The starting design is a 119-residue nanobody that sits against a strand of a clostridial DUF2325 domain-containing protein and the loops and helices beside it. All structures and effects on binding described here are computed, not measured.

Target sequence: MSIVIVGGHDRMSKDYIKVCKKYNCKAKVFTQMETGLRDKIGSPDAVILLTDVVSHKLVRTAKKEADKKNITIIRNHNSTVSSLETVLKNIVNN

Starting nanobody: EVQLVESGGGLVQPGGSLTLSCAASGFTGILNQMAWYRQAPGKKRELVAGISIGGDARYMDSVKGRFTISRDNAKNSVYLQMNSLRAEDTAVYYCATTYDQGQDWIFVWGQGTLVTVSS

This is the structural model for those sequences.
């Protein structure tokens, strides 16, 4: 399963990737606006918005791209690794 | 709380057709994206098809041209038309959606409906 994480704490980006890998999920993390963001998002299986520490423009851009591509969007106001792990358990573990 | 109820699963011969339905209840408003997943015995659950609130659809490669996802926003329902069924389509099919729960958008699974394709 491929996942794009948008927002959250920049210093935790490696931790987000590591917990996704624990659940056999390949992750890309975007904590700041970047040139070519729409293309870099690609077509993951889900986009997870971590919204308590994120720019409005970044969230809007990511949400708009995911809506356009019919990608599942999950929004989580809590940007901790523990909170992301709970989201991951729900998506992948039945 | 949101609940998803799938129906329409069953036994069908190769080349046959089946329509799955999923109805959502226990909320107010409109669900965001809705999707169908499947899980074959001994395999991980995989996305089959998804549909946006505006009706734009996405399919896994192996079902393109054979399956059609659609939704009825007035009924909070999503459908999967499955044509030209093959033995490898045998799986439990799960409906899934996201819904707004205050600050968060929560992902929800249905309980699943079994589709068996056998000669």
């Amino acid at each position: 399963m491929s996942i794009v994480i948008v927002g959250g704490h920049d210093r935790m980006s490696k931790d987000y990737i590591k917990v996704c890998k624990k659940y056999n999920c390949k992750a890309k993390v975007f904590t700041q606006m970047e040139t070519g963001l729409r293309d870099k998002i690609g077509s993951p299986d889900a986009v997870i918005l971590l919204t308590d520490v994120v720019s409005h423009k970044l969230v809007r851009t990511a949400k708009k791209e995911a809506d356009k591509k019919n990608i599942t969007i999950i929004r989580n106001h809590n940007s901790t690794v523990s909170s992301l792990e709970t989201v991951l358990k729900n998506i992948v573990n039945n | 709380e949101v609940q998803l109820v799938e129906s329409g699963g069953g036994l069908v011969q190769p080349g046959g057709s089946l329509t799955l339905s999923c109805a959502a209840s226990g909320f107010t408003g409109i669900l965001n994206q809705m999707a169908w997943y499947r899980q074959a015995p001994g395999k991980k659950r995989e996305l089959v098809a998804g549909i946006s609130i505006g009706g734009d659809a996405r399919y896994m490669d192996s079902v393109k041209g054979r399956f059609t996802i659609s939704r009825d926003n007035a009924k909070n329902s999503v459908y999967l038309q499955m044509n030209s069924l093959r033995a490898e389509d045998t799986a439990v099919y799960y409906c899934a959606t996201t819904y707004d729960q205050g600050q968060d958008w929560i992902f929800v699974w249905g309980q699943g409906t079994l589709v068996t394709v056998s000669s």

Residues are numbered sequentially along each chain, not by an antibody scheme. In the binder's third recognition loop, CDR3, Trp105 pairs backbone to backbone with target Arg75, Asp104 engages target His77, and Phe107 lies against the strand. Gln33 of CDR1 and Asp56 and Arg58 of CDR2 gather around target Asn70.

## Step 1: Position 52

Binder Ser52 only grazes target Asn70. Changing serine 52 to alanine leaves predicted binding about the same. Alanine makes no lasting contact, and the hydroxyl appears to contribute little. The starting design remains the current lead, on which each replacement is made until a variant betters it.

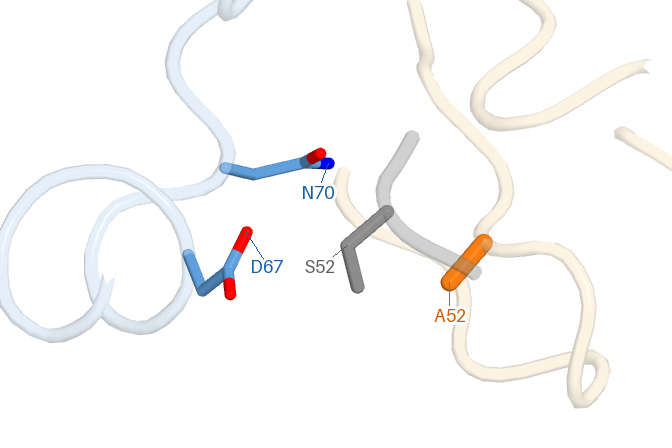
Serine 52 to alanine, with the old side chain gray, the new one orange, and target Asp67 and Asn70 blue. Each close-up shows one of several predicted models, with close polar atoms joined by dashes; a bond that most other predictions lack is treated as absent in the text.

## Step 2: Positions 58 and 104

This step combines arginine 58 to glutamine with aspartate 104 to serine. The arginine rests against target Asn70, while the aspartate hydrogen-bonds to the backbone and side chain of target His77. The pair is predicted to impair binding and is dropped. The variant cannot be placed reliably, and this comparison does not separate the two effects.

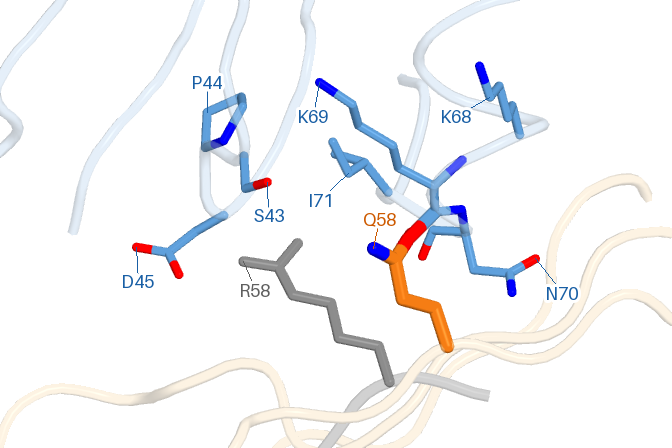
Arginine 58 to glutamine, near target Lys69, Asn70 and Ile71.

## Step 3: Position 104

Aspartate 104 to serine now comes alone, altering the partner of target His77. The modelled interaction gets weaker, so aspartate stays. The new contacts are uncertain, but a shorter, neutral side chain probably holds the histidine less well.

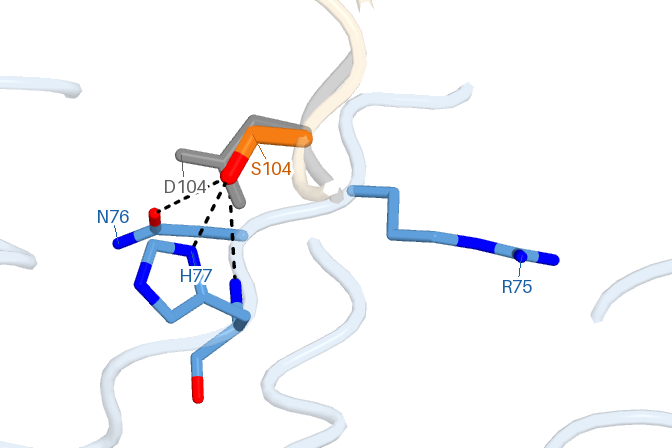
Aspartate 104 to serine, with target Arg75, Asn76 and His77.

## Step 4: Position 58

Arginine 58 to tyrosine changes a side chain lying against target Asn70. The variant is a poorer predicted binder and is set aside. Its placement is uncertain, though a stiff ring may suit this polar loop less well than flexible, charged arginine.

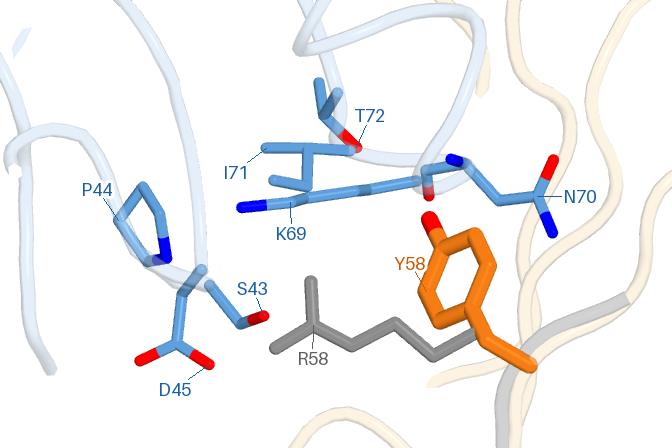
Arginine 58 to tyrosine, laid onto the earlier design's pose near target Asp45, Lys69 and Asn70.

## Step 5: Position 56

Binder Asp56 hydrogen-bonds to target Asn70 through its backbone. With aspartate 56 to serine, predicted binding is essentially unchanged, and the current lead stands. The bond survives, probably because it needs no particular side chain, although binder Arg45 loses touch with target Asn94.

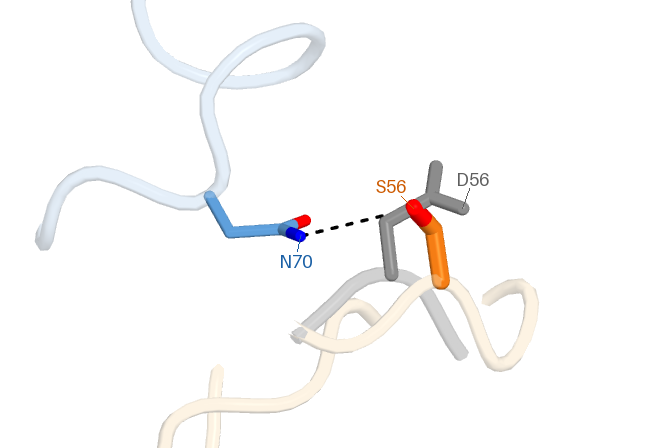
Aspartate 56 to serine, beside target Asn70.

## Step 6: Position 52

Serine 52 to asparagine revisits the residue that brushes target Asn70. This replacement is predicted to improve binding and enters the current lead. Asn52 hydrogen-bonds to the backbone of target Asp67, and the backbones of binder Asn52 and Gly50 bond to target Asn70. The longer amide plausibly spans a gap that serine and alanine cannot, drawing CDR2 closer.

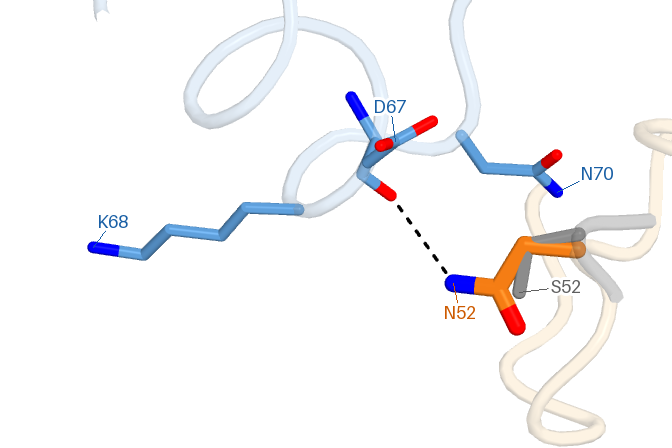
Serine 52 to asparagine, with target Asp67, Lys68 and Asn70.

## Step 7: Position 57

Alanine 57 to threonine alters another residue in marginal contact with target Asn70. The modelled interaction gets stronger, and Thr57 is carried forward. Its own contact stays marginal, while binder Gln33 settles against target Thr72. The effect may be indirect, as the local contacts do not explain it.

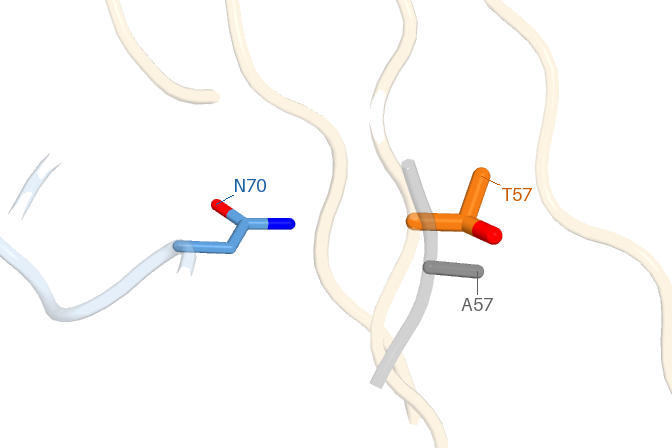
Alanine 57 to threonine, near target Asn70.

## Step 8: Position 104

Aspartate 104 to leucine exchanges the carboxylate bonded to target His77 for a hydrocarbon of similar shape. The result is a far poorer predicted binder, which is discarded. No dependable structure emerges, but leucine's side chain cannot hydrogen-bond, which suggests that shape alone is insufficient here.

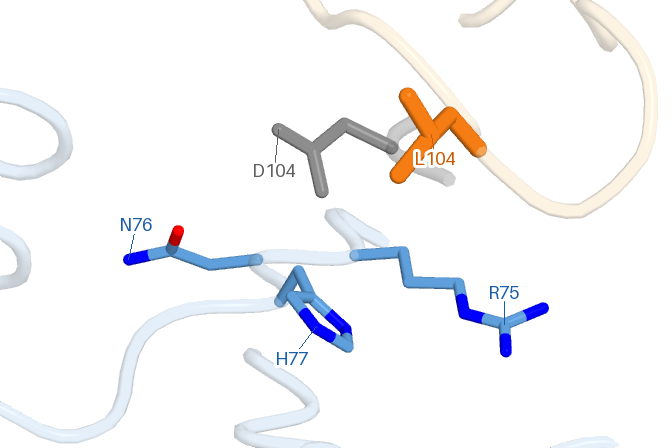
Aspartate 104 to leucine, with target Arg75, Asn76 and His77.

## Step 9: Position 107

Binder Phe107 nestles against target Thr72, Ile74 and Ile91, and its backbone bonds to target Asn90. Phenylalanine 107 to tyrosine is predicted to impair binding severely, so phenylalanine stays. The new arrangement is unclear, but this largely nonpolar patch may offer the added hydroxyl neither room nor a partner.

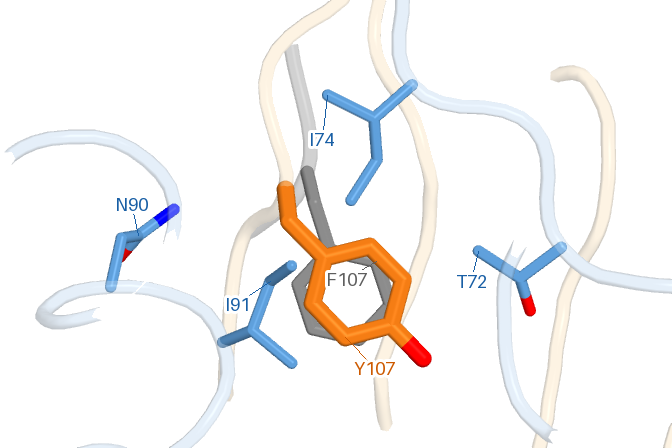
Phenylalanine 107 to tyrosine, among target Thr72, Ile74, Asn90 and Ile91.

## Step 10: Position 56

Aspartate 56 to threonine puts a branched, neutral side chain on a backbone bonded to target Asn70. The modelled interaction holds steady, and the current lead keeps aspartate. As with serine, the backbone bond persists, which likely explains the tolerance.

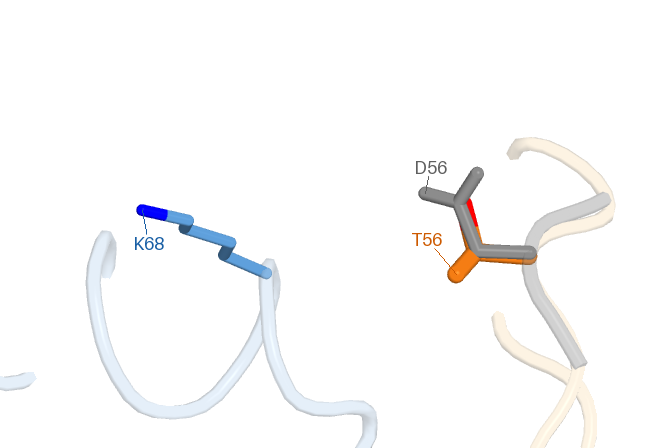
Aspartate 56 to threonine, near target Lys68.

## Step 11: Position 104

Aspartate 104 to glutamate lengthens the partner of target His77 by one methylene group while keeping its charge. The modelled interaction gets much weaker, and the replacement is dropped. Although the contacts cannot be assigned, the result suggests that reach and geometry matter even when charge is preserved.

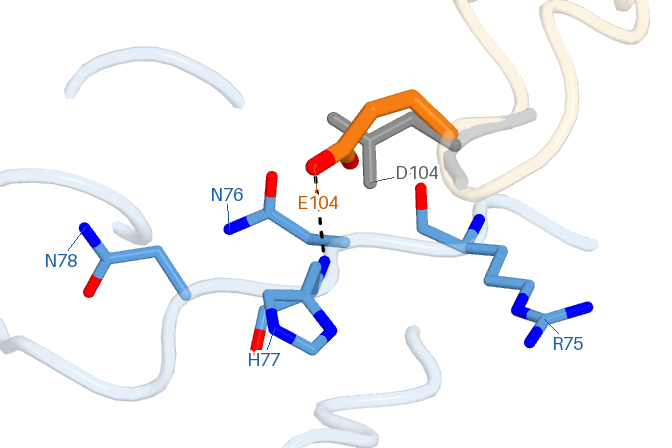
Aspartate 104 to glutamate, with target Arg75 through Asn78.

## Step 12: Position 50

Glycine 50 to proline constrains a backbone that hydrogen-bonds to target Asn70. The variant is a better predicted binder and becomes the current lead. Proline presses against Asn70, and binder Gln33 trades bonds to the backbones of target Ile71 and Ile73 for bonds to Asn70 and Thr72. Binder Asn52 loses its bond to target Asp67. A snugger, stiffer fit around Asn70 may outweigh that loss.

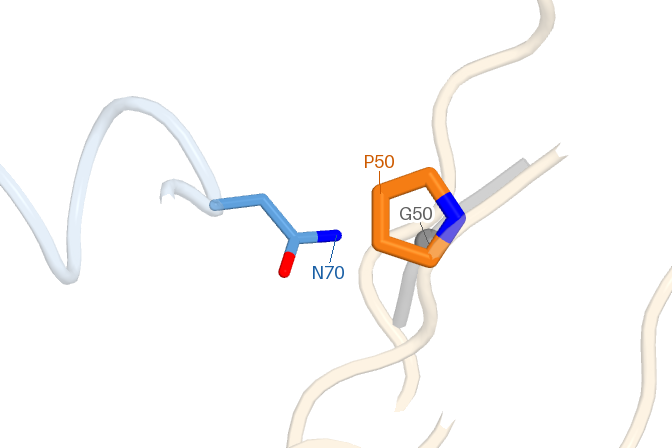
Glycine 50 to proline, beside target Asn70.

## Step 13: Positions 100 and 101

Aspartate 100 to serine and glutamine 101 to arginine change CDR3 residues with no persistent target contact. Together they are predicted to improve binding, and both join the current lead. Neither new residue engages the target steadily, but binder Arg45 gains contact with target Asn94, and binder Trp105 with target Ile74. Altered loop shape or charge may be responsible, and neither replacement can be credited alone.

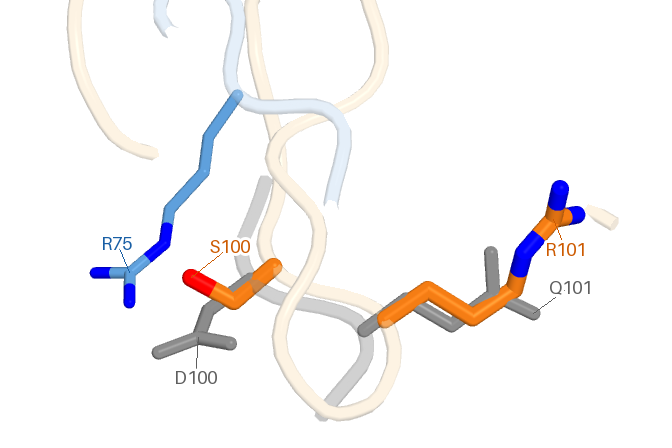
Aspartate 100 to serine and glutamine 101 to arginine, with target Arg75.

## Step 14: Position 104

Binder Asp104 now leans on target Arg75 as well as bonding to His77. Aspartate 104 to proline gives a far poorer predicted binder and is not kept. The complex is poorly defined, but proline removes the carboxylate and may distort the backbone beside binder Trp105.

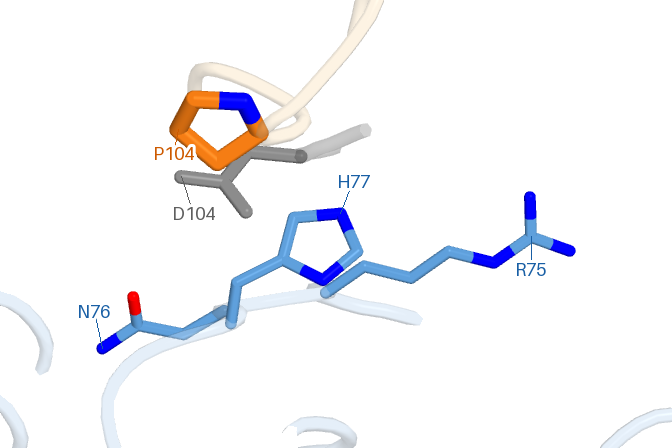
Aspartate 104 to proline, with target Arg75, Asn76 and His77.

## Step 15: Positions 52 and 98

Asparagine 52 to glutamine accompanies threonine 98 to arginine. The asparagine rests on target Asn70, and the threonine skims target Thr72 and Ile73. The modelled interaction gets far weaker, so both are dropped. Either longer side chain might crowd the interface, but without a reliable structure or separate variants the cause stays open.

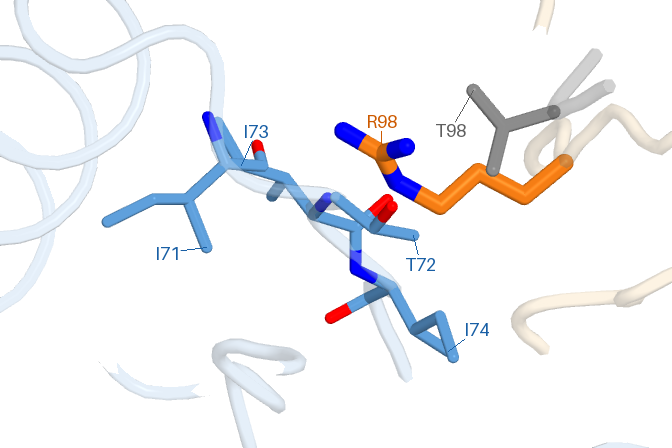
Threonine 98 to arginine, laid onto the earlier design's pose beside target Ile71 through Ile74.

## Step 16: Position 56

Aspartate 56 to threonine returns in the updated current lead, where the residue's backbone still bonds to target Asn70. Predicted binding scarcely moves, and aspartate stays. The bond remains while binder Arg45 loses contact with target Asn94, again suggesting that this outlying contact matters little.

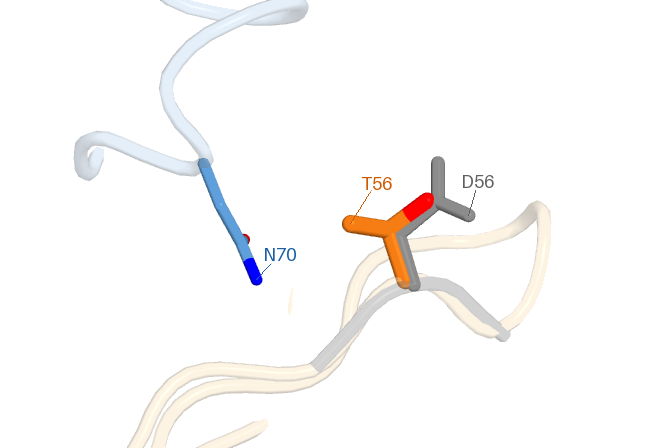
Aspartate 56 to threonine, beside target Asn70.

## Step 17: Positions 33 and 56

Glutamine 33 to methionine is paired with aspartate 56 to tyrosine. The glutamine hydrogen-bonds to target Asn70 and Thr72, and the aspartate's backbone to Asn70. The combination is predicted to impair binding and is set aside. Tyr56 keeps the backbone bond, whereas Met33 touches Thr72 without hydrogen bonding. Losing the amide is the likelier cause, though the replacements are not separated.

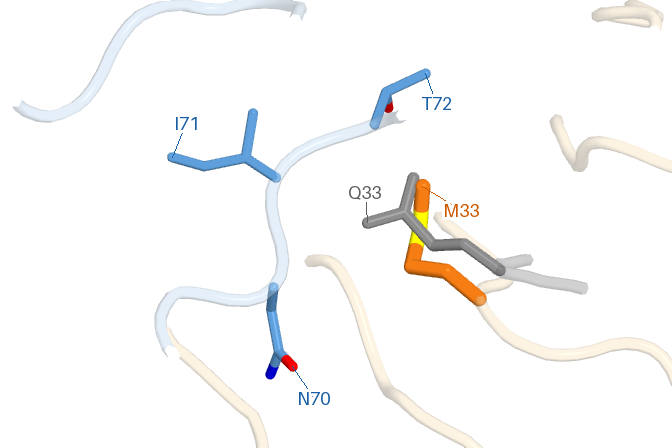
Glutamine 33 to methionine, with target Asn70, Ile71 and Thr72.

## The resulting design

The best design is that of step 13, a far better predicted binder than the start, with a confidently modelled interface. It carries Pro50, Asn52, Thr57, Ser100 and Arg101.

Final sequence: EVQLVESGGGLVQPGGSLTLSCAASGFTGILNQMAWYRQAPGKKRELVAPINIGGDTRYMDSVKGRFTISRDNAKNSVYLQMNSLRAEDTAVYYCATTYSRGQDWIFVWGQGTLVTVSS

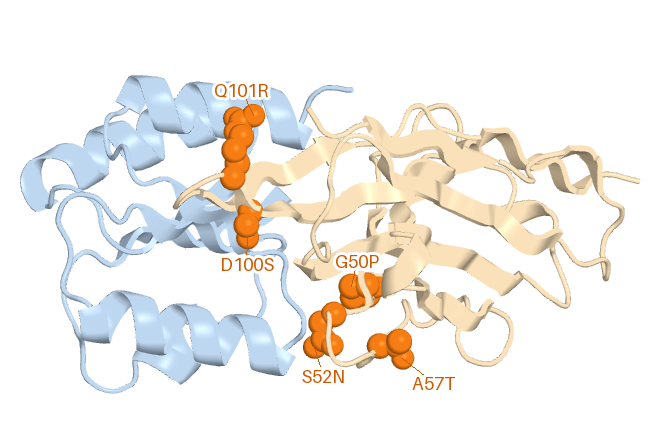
The final complex, with the target pale blue, the binder pale orange, and side chains that differ from the start as orange spheres.

The predictions favor a binder that holds two neighboring parts of this target. Along the strand and at target His77, they favor a short carboxylate at binder position 104 and a nonpolar aromatic ring at 107. Binder Trp105 supplies backbone pairing and broad contact, although it is never varied.

Around target Asn70, they favor proline at binder position 50, a short amide at 52, threonine at 57, arginine over tyrosine at 58, and probably a hydrogen-bonding amide at 33. Position 56 works through its backbone and accepts aspartate, serine or threonine. Ser100 and Arg101 are favored as a pair, apparently indirectly.

The replacements to avoid, on these predictions, are serine, leucine, glutamate or proline at 104, tyrosine at 58 or 107, and the pairings of Gln52 with Arg98 and Met33 with Tyr56.